The target is 30S ribosomal protein S6, from Fungi incertae sedis.

Target sequence: MPFYELVCISRARLSEPNLADLLRKTATQVMERGGVVRGFENMGEQALPYRMKRHQTYHSEGRYWLMHFDANPNTLTTMDAKLRVDPRVIRHTFIKLGSKLEDVVARPDKT

Starting antibody Fv, numbered sequentially along each chain: VH: QVQLVQSGAEVKKPGSSVKVSCKASGYIFSNLFFHWVRQAPGQGLEWIGWIDTEDGETEYNEKFKGKATITADESTNTAYMELSSLRSEDTAVYYCARDGLPFYLDYWGQGTLVTVSS VL: DIQMTQSPSTLSASVGDRVTITCRSSQSITDKDGNTFLEWYQQKPGKAPKLLIYKVSNLHSGVPARFSGSGSGTEFTLTISSLQPDDFATYYCFQFYEGSSTFGQGTKVEVK

Structure prediction before any mutation:
């Protein structure tokens, strides 16, 4: 099962419960299809290098976060479709990191 | 690994046009920006413009408005740049580059040499 | 258009030297929220440019720690603390401001 990183920019100033809901729904997409979520990283609110248009609104800042997970490639198709229609999501990309656990040990543990 | 693979070198006559392609691989379901940059022989880098692959919105360096047309096909992860009314001064290597989150222009194509000669 | 002017245009240096390259913008490139999108690229002959530094001072992944960036307003600096043989190349600053971008004209660092 390939190992991926999802990098996501969501709307700035989402409430903590709303952001948590987005992360939980994204993780659920993986787990319902037999995948494994390794973790999340919240990279904070940051200025965007571009005025990015999404859902008829321009954004100049956003909330960066990432998720590490193992999944079948067809799971990514479903995740992409859901992220594209979610009004909280400005941009996202999936990056294949590898197929072995040791390729991903570099990140710090979260408590 | 993210890779940008560009179309091959072109030799063109003055007054003609050329269309260069840039296919991205190694990422899946990206809706980020592609940039085009040129470098004439022995010269520095010149930014041409970008395209937002989400909605096709573009922005151009003023020097290239009316000269360059940037398009994209999200279904194939391919960006295109067409140059019209070619002149000898348009002889250059043309690069595509893609934003990596959260960085600017961290992935570059190999370059496409366009030679305009009579 | 915002002009980016690098100095010097060419720099002769020896391995171990501290190298400083300056980039000046024709106007402020800091947005109303205090963000400055200024990058430094390295290019070797026949190769595509490589990103070194983004947002003035942030080192890109895999770039040696001898590289650093600083500056604000209209003046920005790339510094190589101890020049190595791999560092002989041409360096470009690049700015993004209000939807458009420009490169500096480049600084060639060559063997003394």
């Amino acid at each position: 099962m390939p190992f991926y990183e999802l990098v996501c920019i969501s709307r700035a100033r989402l409430s903590e419960p709303n952001l948590a809901d987005l992360l939980r729904k994204t993780a659920t997409q993986v787990m319902e299809r037999g995948g494994v979520v390794r973790g999340f990283e919240n990279m904070g609110e940051q200025a965007l290098p571009y005025r990015m248009k999404r859902h008829q609104t321009y954004h100049s800042e956003g909330r960066y976060w990432l998720m590490h997970f193992d999944a079948n490639p067809n799971t990514l198709t479903t995740m992409d479709a859901k992220l594209r229609v979610d009004p909280r999501v400005i941009r996202h990309t999936f990056i294949k990191l590898g197929s072995k656990l040791e390729d991903v040990v570099a990140r710090p543990d979260k408590t | 690994q993210v890779q940008l693979v560009q179309s091959g070198a072109e030799v063109k006559k003055p007054g003609s046009s050329v269309k260069v392609s840039c296919k991205a691989s190694g990422y899946i379901f990206s809706n980020l920006f592609f940039h085009w940059v040129r470098q004439a022989p022995g010269q520095g880098l010149e930014w041409i413009g970008w395209i937002d692959t989400e909605d096709g919105e573009t922005e151009y360096n003023e020097k290239f408005k009316g000269k360059a047309t940037i398009t994209a096909d999200e279904s194939t992860n391919t960006a295109y740049m067409e140059l019209s009314s070619l002149r000898s001064e348009d002889t250059a290597v043309y690069y595509c580059a893609r934003d990596g989150l959260p960085f600017y222009l961290d992935y570059w194509g190999q370059g496409t040499l366009v030679t305009v000669s009579s | 258009d915002i002009q980016m002017t690098q100095s010097p245009s060419t720099l002769s240096a020896s391995v171990g030297d501290r190298v400083t390259i300056t980039c000046r913008s024709s106007q402020s490139i800091t947005d109303k929220d205090g963000n400055t999108f200024l990058e430094w690229y390295q290019q070797k002959p026949g190769k595509a440019p490589k990103l070194l530094i983004y947002k003035v001072s942030n080192l890109h992944s895999g770039v040696p720690a001898r590289f650093s960036g600083s500056g604000s307003g209209t003046e920005f600096t790339l510094t190589i603390s101890s020049l190595q043989p791999d560092d002989f190349a041409t360096y470009y600053c690049f700015q993004f401001y209000e939807g458009s971008s420009t490169f500096g004209q480049g600084t060639k660092v060559e063997v003394k």

All structures and outcomes here are computed, with a structure prediction standing in for any assay.

The first mutant, heavy N31E/L101Q, is predicted to impair binding severely. In the reference, the starting antibody, heavy N31 hydrogen-bonds to the target's R91 and H92, while heavy L101 rests against its V7 and I9. Polar glutamine may suit that hydrophobic patch poorly, but the mutant has no reliable pose, and either mutation could be responsible.

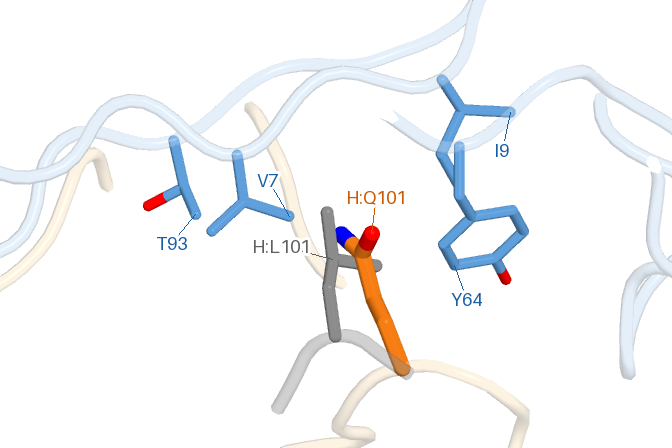
Heavy L101Q laid onto the reference pose near target V7, I9, Y64 and T93, with the old side chain gray, the new one orange and target residues blue. Only one of the repeated predictions is pictured each time, with dashes for its possible hydrogen bonds; the text goes by what most predictions agree on, which may be fewer bonds.

Heavy N31S/E54L leaves the modelled interaction about as strong as before. Serine only grazes the target's R91 and H92. Leucine gives up the salt bridges from heavy E54 to target R54 and R84 but still lies against R91. These polar contacts seem dispensable, perhaps because water competes for them.

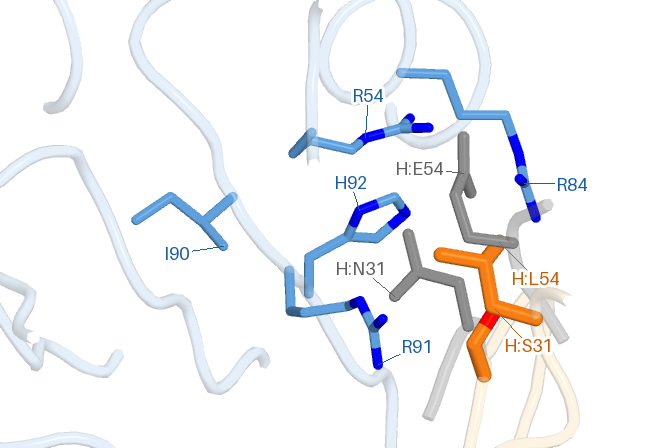
Heavy N31S/E54L with target R54, R84, R91 and H92.

With heavy D55W/L101F, the modelled interaction gets much weaker. Heavy D55 scarcely reaches the target's K53, whereas heavy L101 sits on its V7 and I9. Both replacements are bulky aromatics, so crowding is plausible, though no trustworthy pose emerges to show it.

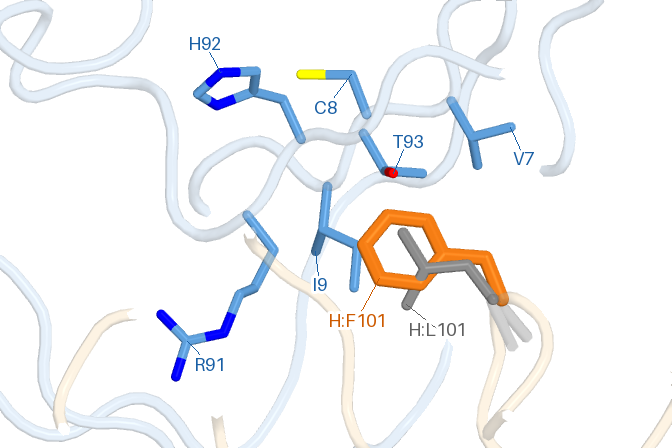
Heavy L101F with target V7, I9, R91 and T93.

Combining heavy R98K with light F37L is predicted to be damaging. The ring of light F37 covers the target's A47, L48 and P49, while the smaller leucine reaches only P49. Heavy K98 loses the arginine's faint touch on target T93, where heavy S30 takes over from heavy L32. The two mutations' effects cannot be separated here.

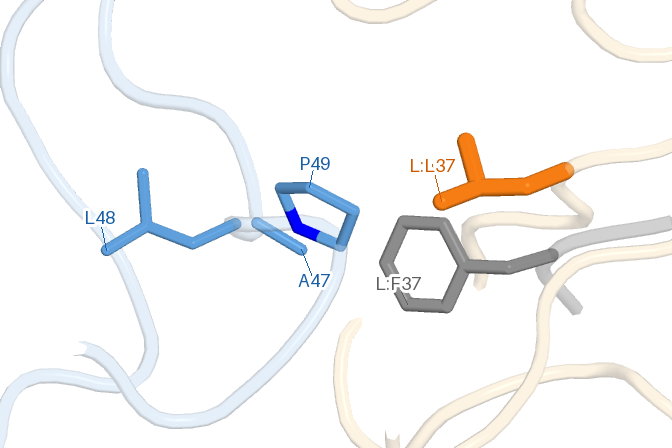
Light F37L with target A47, L48 and P49.

Heavy W50A with light F96W makes the modelled interaction far weaker. Both original rings lie against the target's Y50, and light F96 also meets its P49. Removing one ring and enlarging the other may spoil the fit around that tyrosine, but the pose is too uncertain to tell.

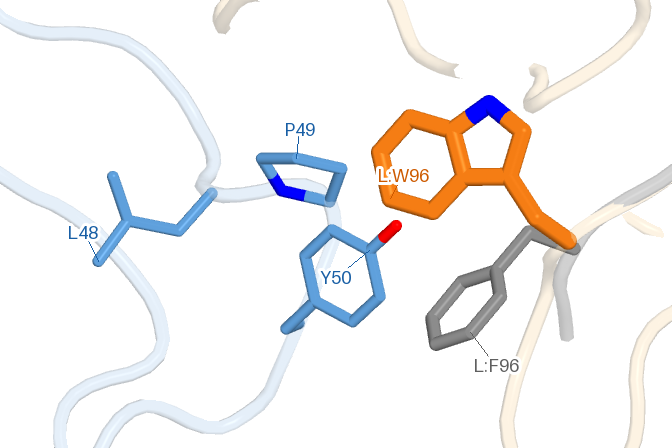
Light F96W laid onto the reference pose, with target L48, P49 and Y50.

On its own, heavy N31S is predicted to be tolerated. The hydrogen bonds to the target's R91 and H92 again fade to a glancing contact, and heavy L32 leaves target T93. Asparagine is apparently not required in this pose.

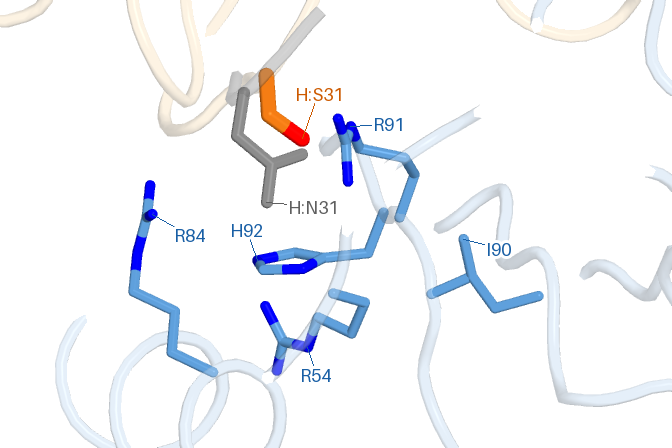
Heavy N31S with target R84, R91 and H92.

Heavy D99F makes little difference to predicted binding. The aspartate hydrogen-bonds to the target's Y50, while phenylalanine finds no lasting contact. The pose shifts: heavy H35 also loses its hydrogen bond to Y50, and heavy I28 its backbone bond to target F94. Heavy D52 now bonds to Y50, which may compensate.

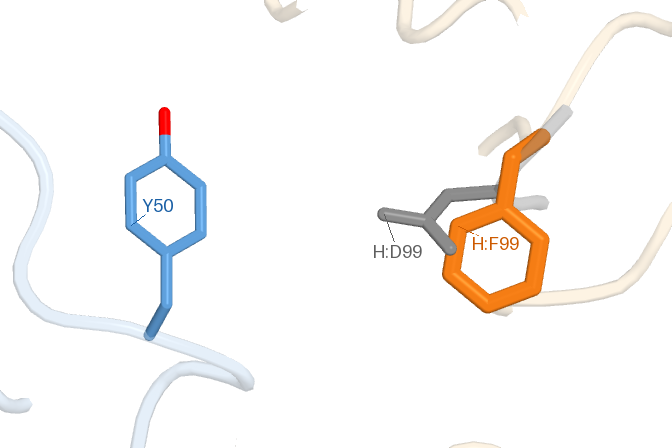
Heavy D99F with target Y50.

The modelled interaction gets weaker with heavy L101T. Leucine spans the target's V7 and I9, but the shorter, more polar threonine reaches only V7. This single mutation suggests that the patch needs hydrophobic reach, in keeping with the earlier glutamine mutant.

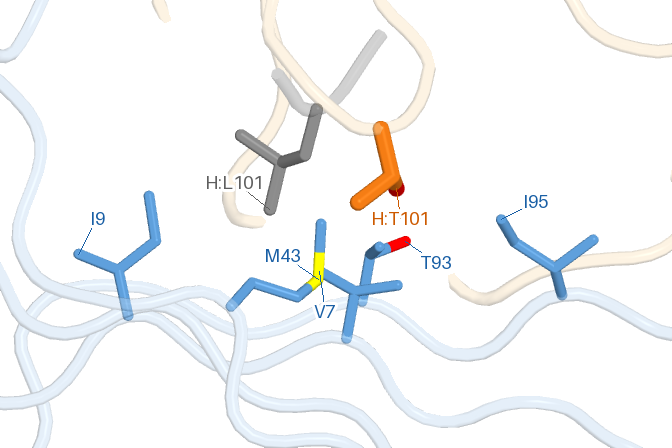
Heavy L101T with target V7, I9 and T93.

Heavy I28T with light F37L is predicted to be tolerated. Threonine stays against the target's F94 but loses isoleucine's backbone bond to it and its contacts with target Y4 and L76. Light L37 again touches only P49, and light N35 leaves target A47. The contacts don't explain why this costs so little. The result does hint that heavy R98K contributed to the earlier decline, though neither mutant isolates it.

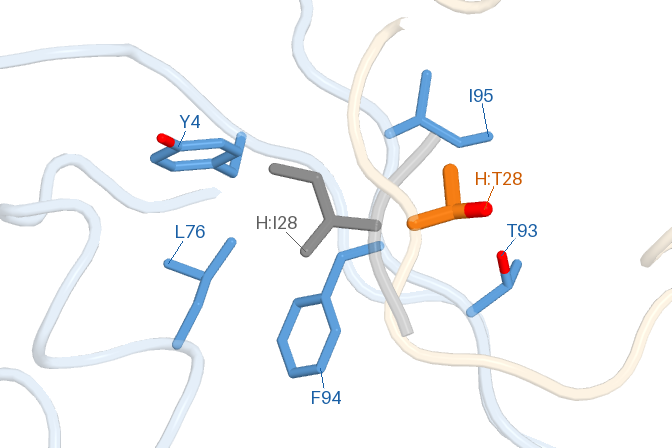
Heavy I28T with target Y4, L76 and F94.

For heavy F29Y/L101N, the prediction is a large loss of binding, with no dependable pose. Heavy F29 nestles among the target's L76, T77, D80 and F94, where an added hydroxyl may be hard to accommodate. Asparagine also puts a polar group where heavy L101 meets target V7 and I9, so both mutations are suspects.

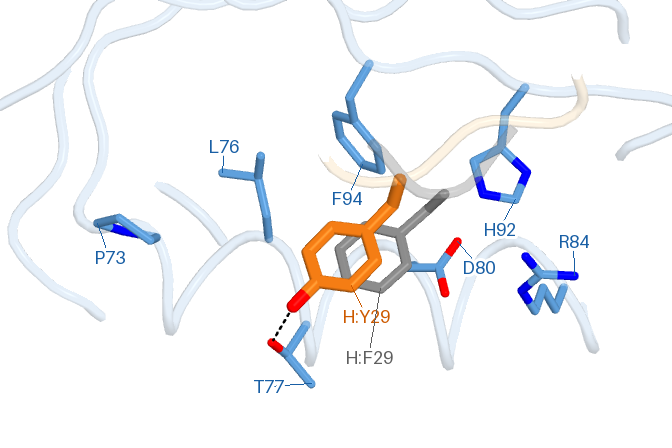
Heavy F29Y with target L76, T77, D80 and F94.

Heavy F29P is predicted to impair binding. Proline only brushes the target's D80, abandoning the ring's contacts with L76, T77 and F94, and it may also constrain the loop. New hydrogen bonds from heavy N31 to target H92 evidently do not make up the difference.

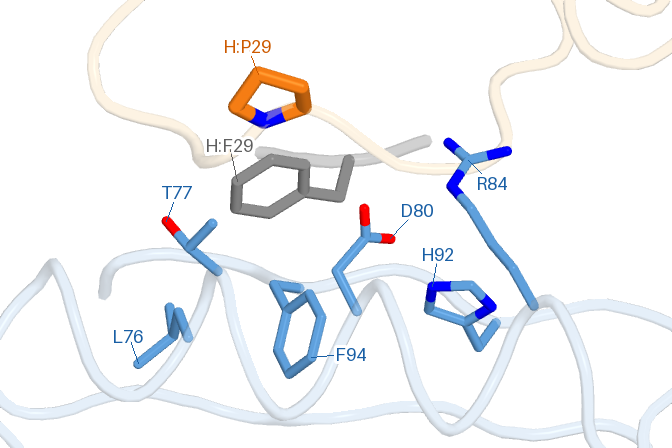
Heavy F29P with target L76, T77, D80 and F94.

Heavy F33W weakens the modelled interaction. Tryptophan meets the target's Y50 and M52 just as phenylalanine does, while heavy S30 replaces heavy L32 against target T93. The larger ring may fit less comfortably, but the contacts offer no clear explanation.

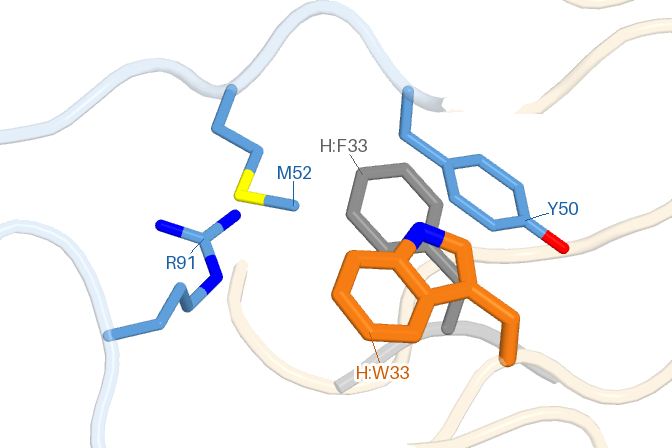
Heavy F33W with target Y50, M52 and R91.

Light D31H/N58G is predicted to improve binding and becomes the reference. Neither original residue has a steady hold on the target. Histidine now lies against the target's A47, while glycine remains out of contact. Light D33 gains a hydrogen bond to the backbone of A47, and light K55 one to target Q46. A neutral ring plausibly suits this uncharged spot better than aspartate, although the gain belongs to the pair.

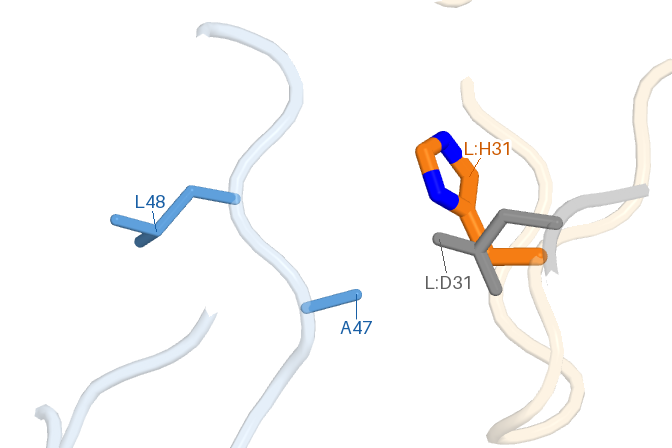
Light D31H, with the old binder laid onto the new pose, beside target A47 and L48.

Adding heavy F34I makes the modelled interaction much stronger, and it too is carried forward. Neither side chain makes steady contact with the target, so the effect is probably indirect, with the smaller, branched isoleucine letting CDR-H1 settle differently. Heavy S30 gains a hydrogen bond to the target's R84, heavy N31 gains one to its D80, and heavy I28 moves from target L76 to D80. Heavy E54 stops resting on target R91, and heavy D99 keeps only its hydrogen bond to target Y50.

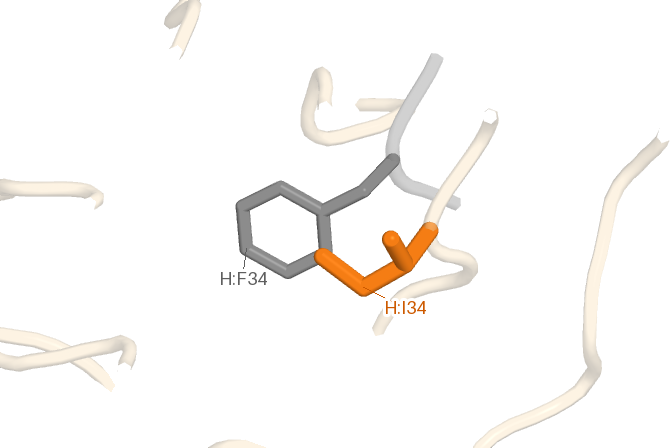
Heavy F34I, with no target residue close enough to be drawn.

The best design overall carries heavy F34I and light D31H/N58G. It has a confidently modelled interface and is predicted to bind far better than the starting antibody.

Final sequence: VH: QVQLVQSGAEVKKPGSSVKVSCKASGYIFSNLFIHWVRQAPGQGLEWIGWIDTEDGETEYNEKFKGKATITADESTNTAYMELSSLRSEDTAVYYCARDGLPFYLDYWGQGTLVTVSS VL: DIQMTQSPSTLSASVGDRVTITCRSSQSITHKDGNTFLEWYQQKPGKAPKLLIYKVSGLHSGVPARFSGSGSGTEFTLTISSLQPDDFATYYCFQFYEGSSTFGQGTKVEVK

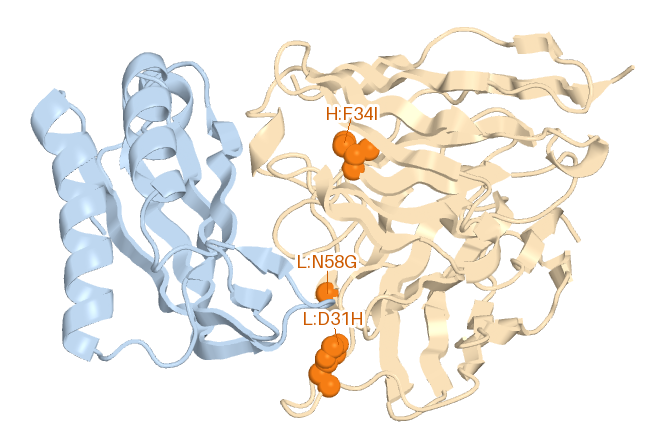
The final complex, with the target pale blue, the binder pale orange and the changed side chains as orange spheres.

For this target, the predictions favor aromatic rings around its P49, Y50 and M52, supplied by heavy F33, heavy W50 and light F96. Its hydrophobic strand surface suits leucine at heavy 101. In the final model that leucine meets target V7 and R91 to T93, while heavy F103 covers target I9, L48, P49, M52 and Y64.

Around that core, the favored design places light H31 and F37 against the target's A47 and P49, with polar partners in light D33 for the A47 backbone and light K55 for Q46. Isoleucine at heavy 34 appears to help heavy S30 and N31 hydrogen-bond to the target's helix at D80 and R84. Heavy 28, 31, 54 and 99 accept some substitutions, though these were tested only before that rearrangement.

The predictions argue against a short or polar side chain at heavy 101, proline at heavy 29 and tryptophan at heavy 33. Heavy R98K, D55W, W50A, F29Y and L101F and light F96W also warrant caution, though each was tested only alongside another mutation.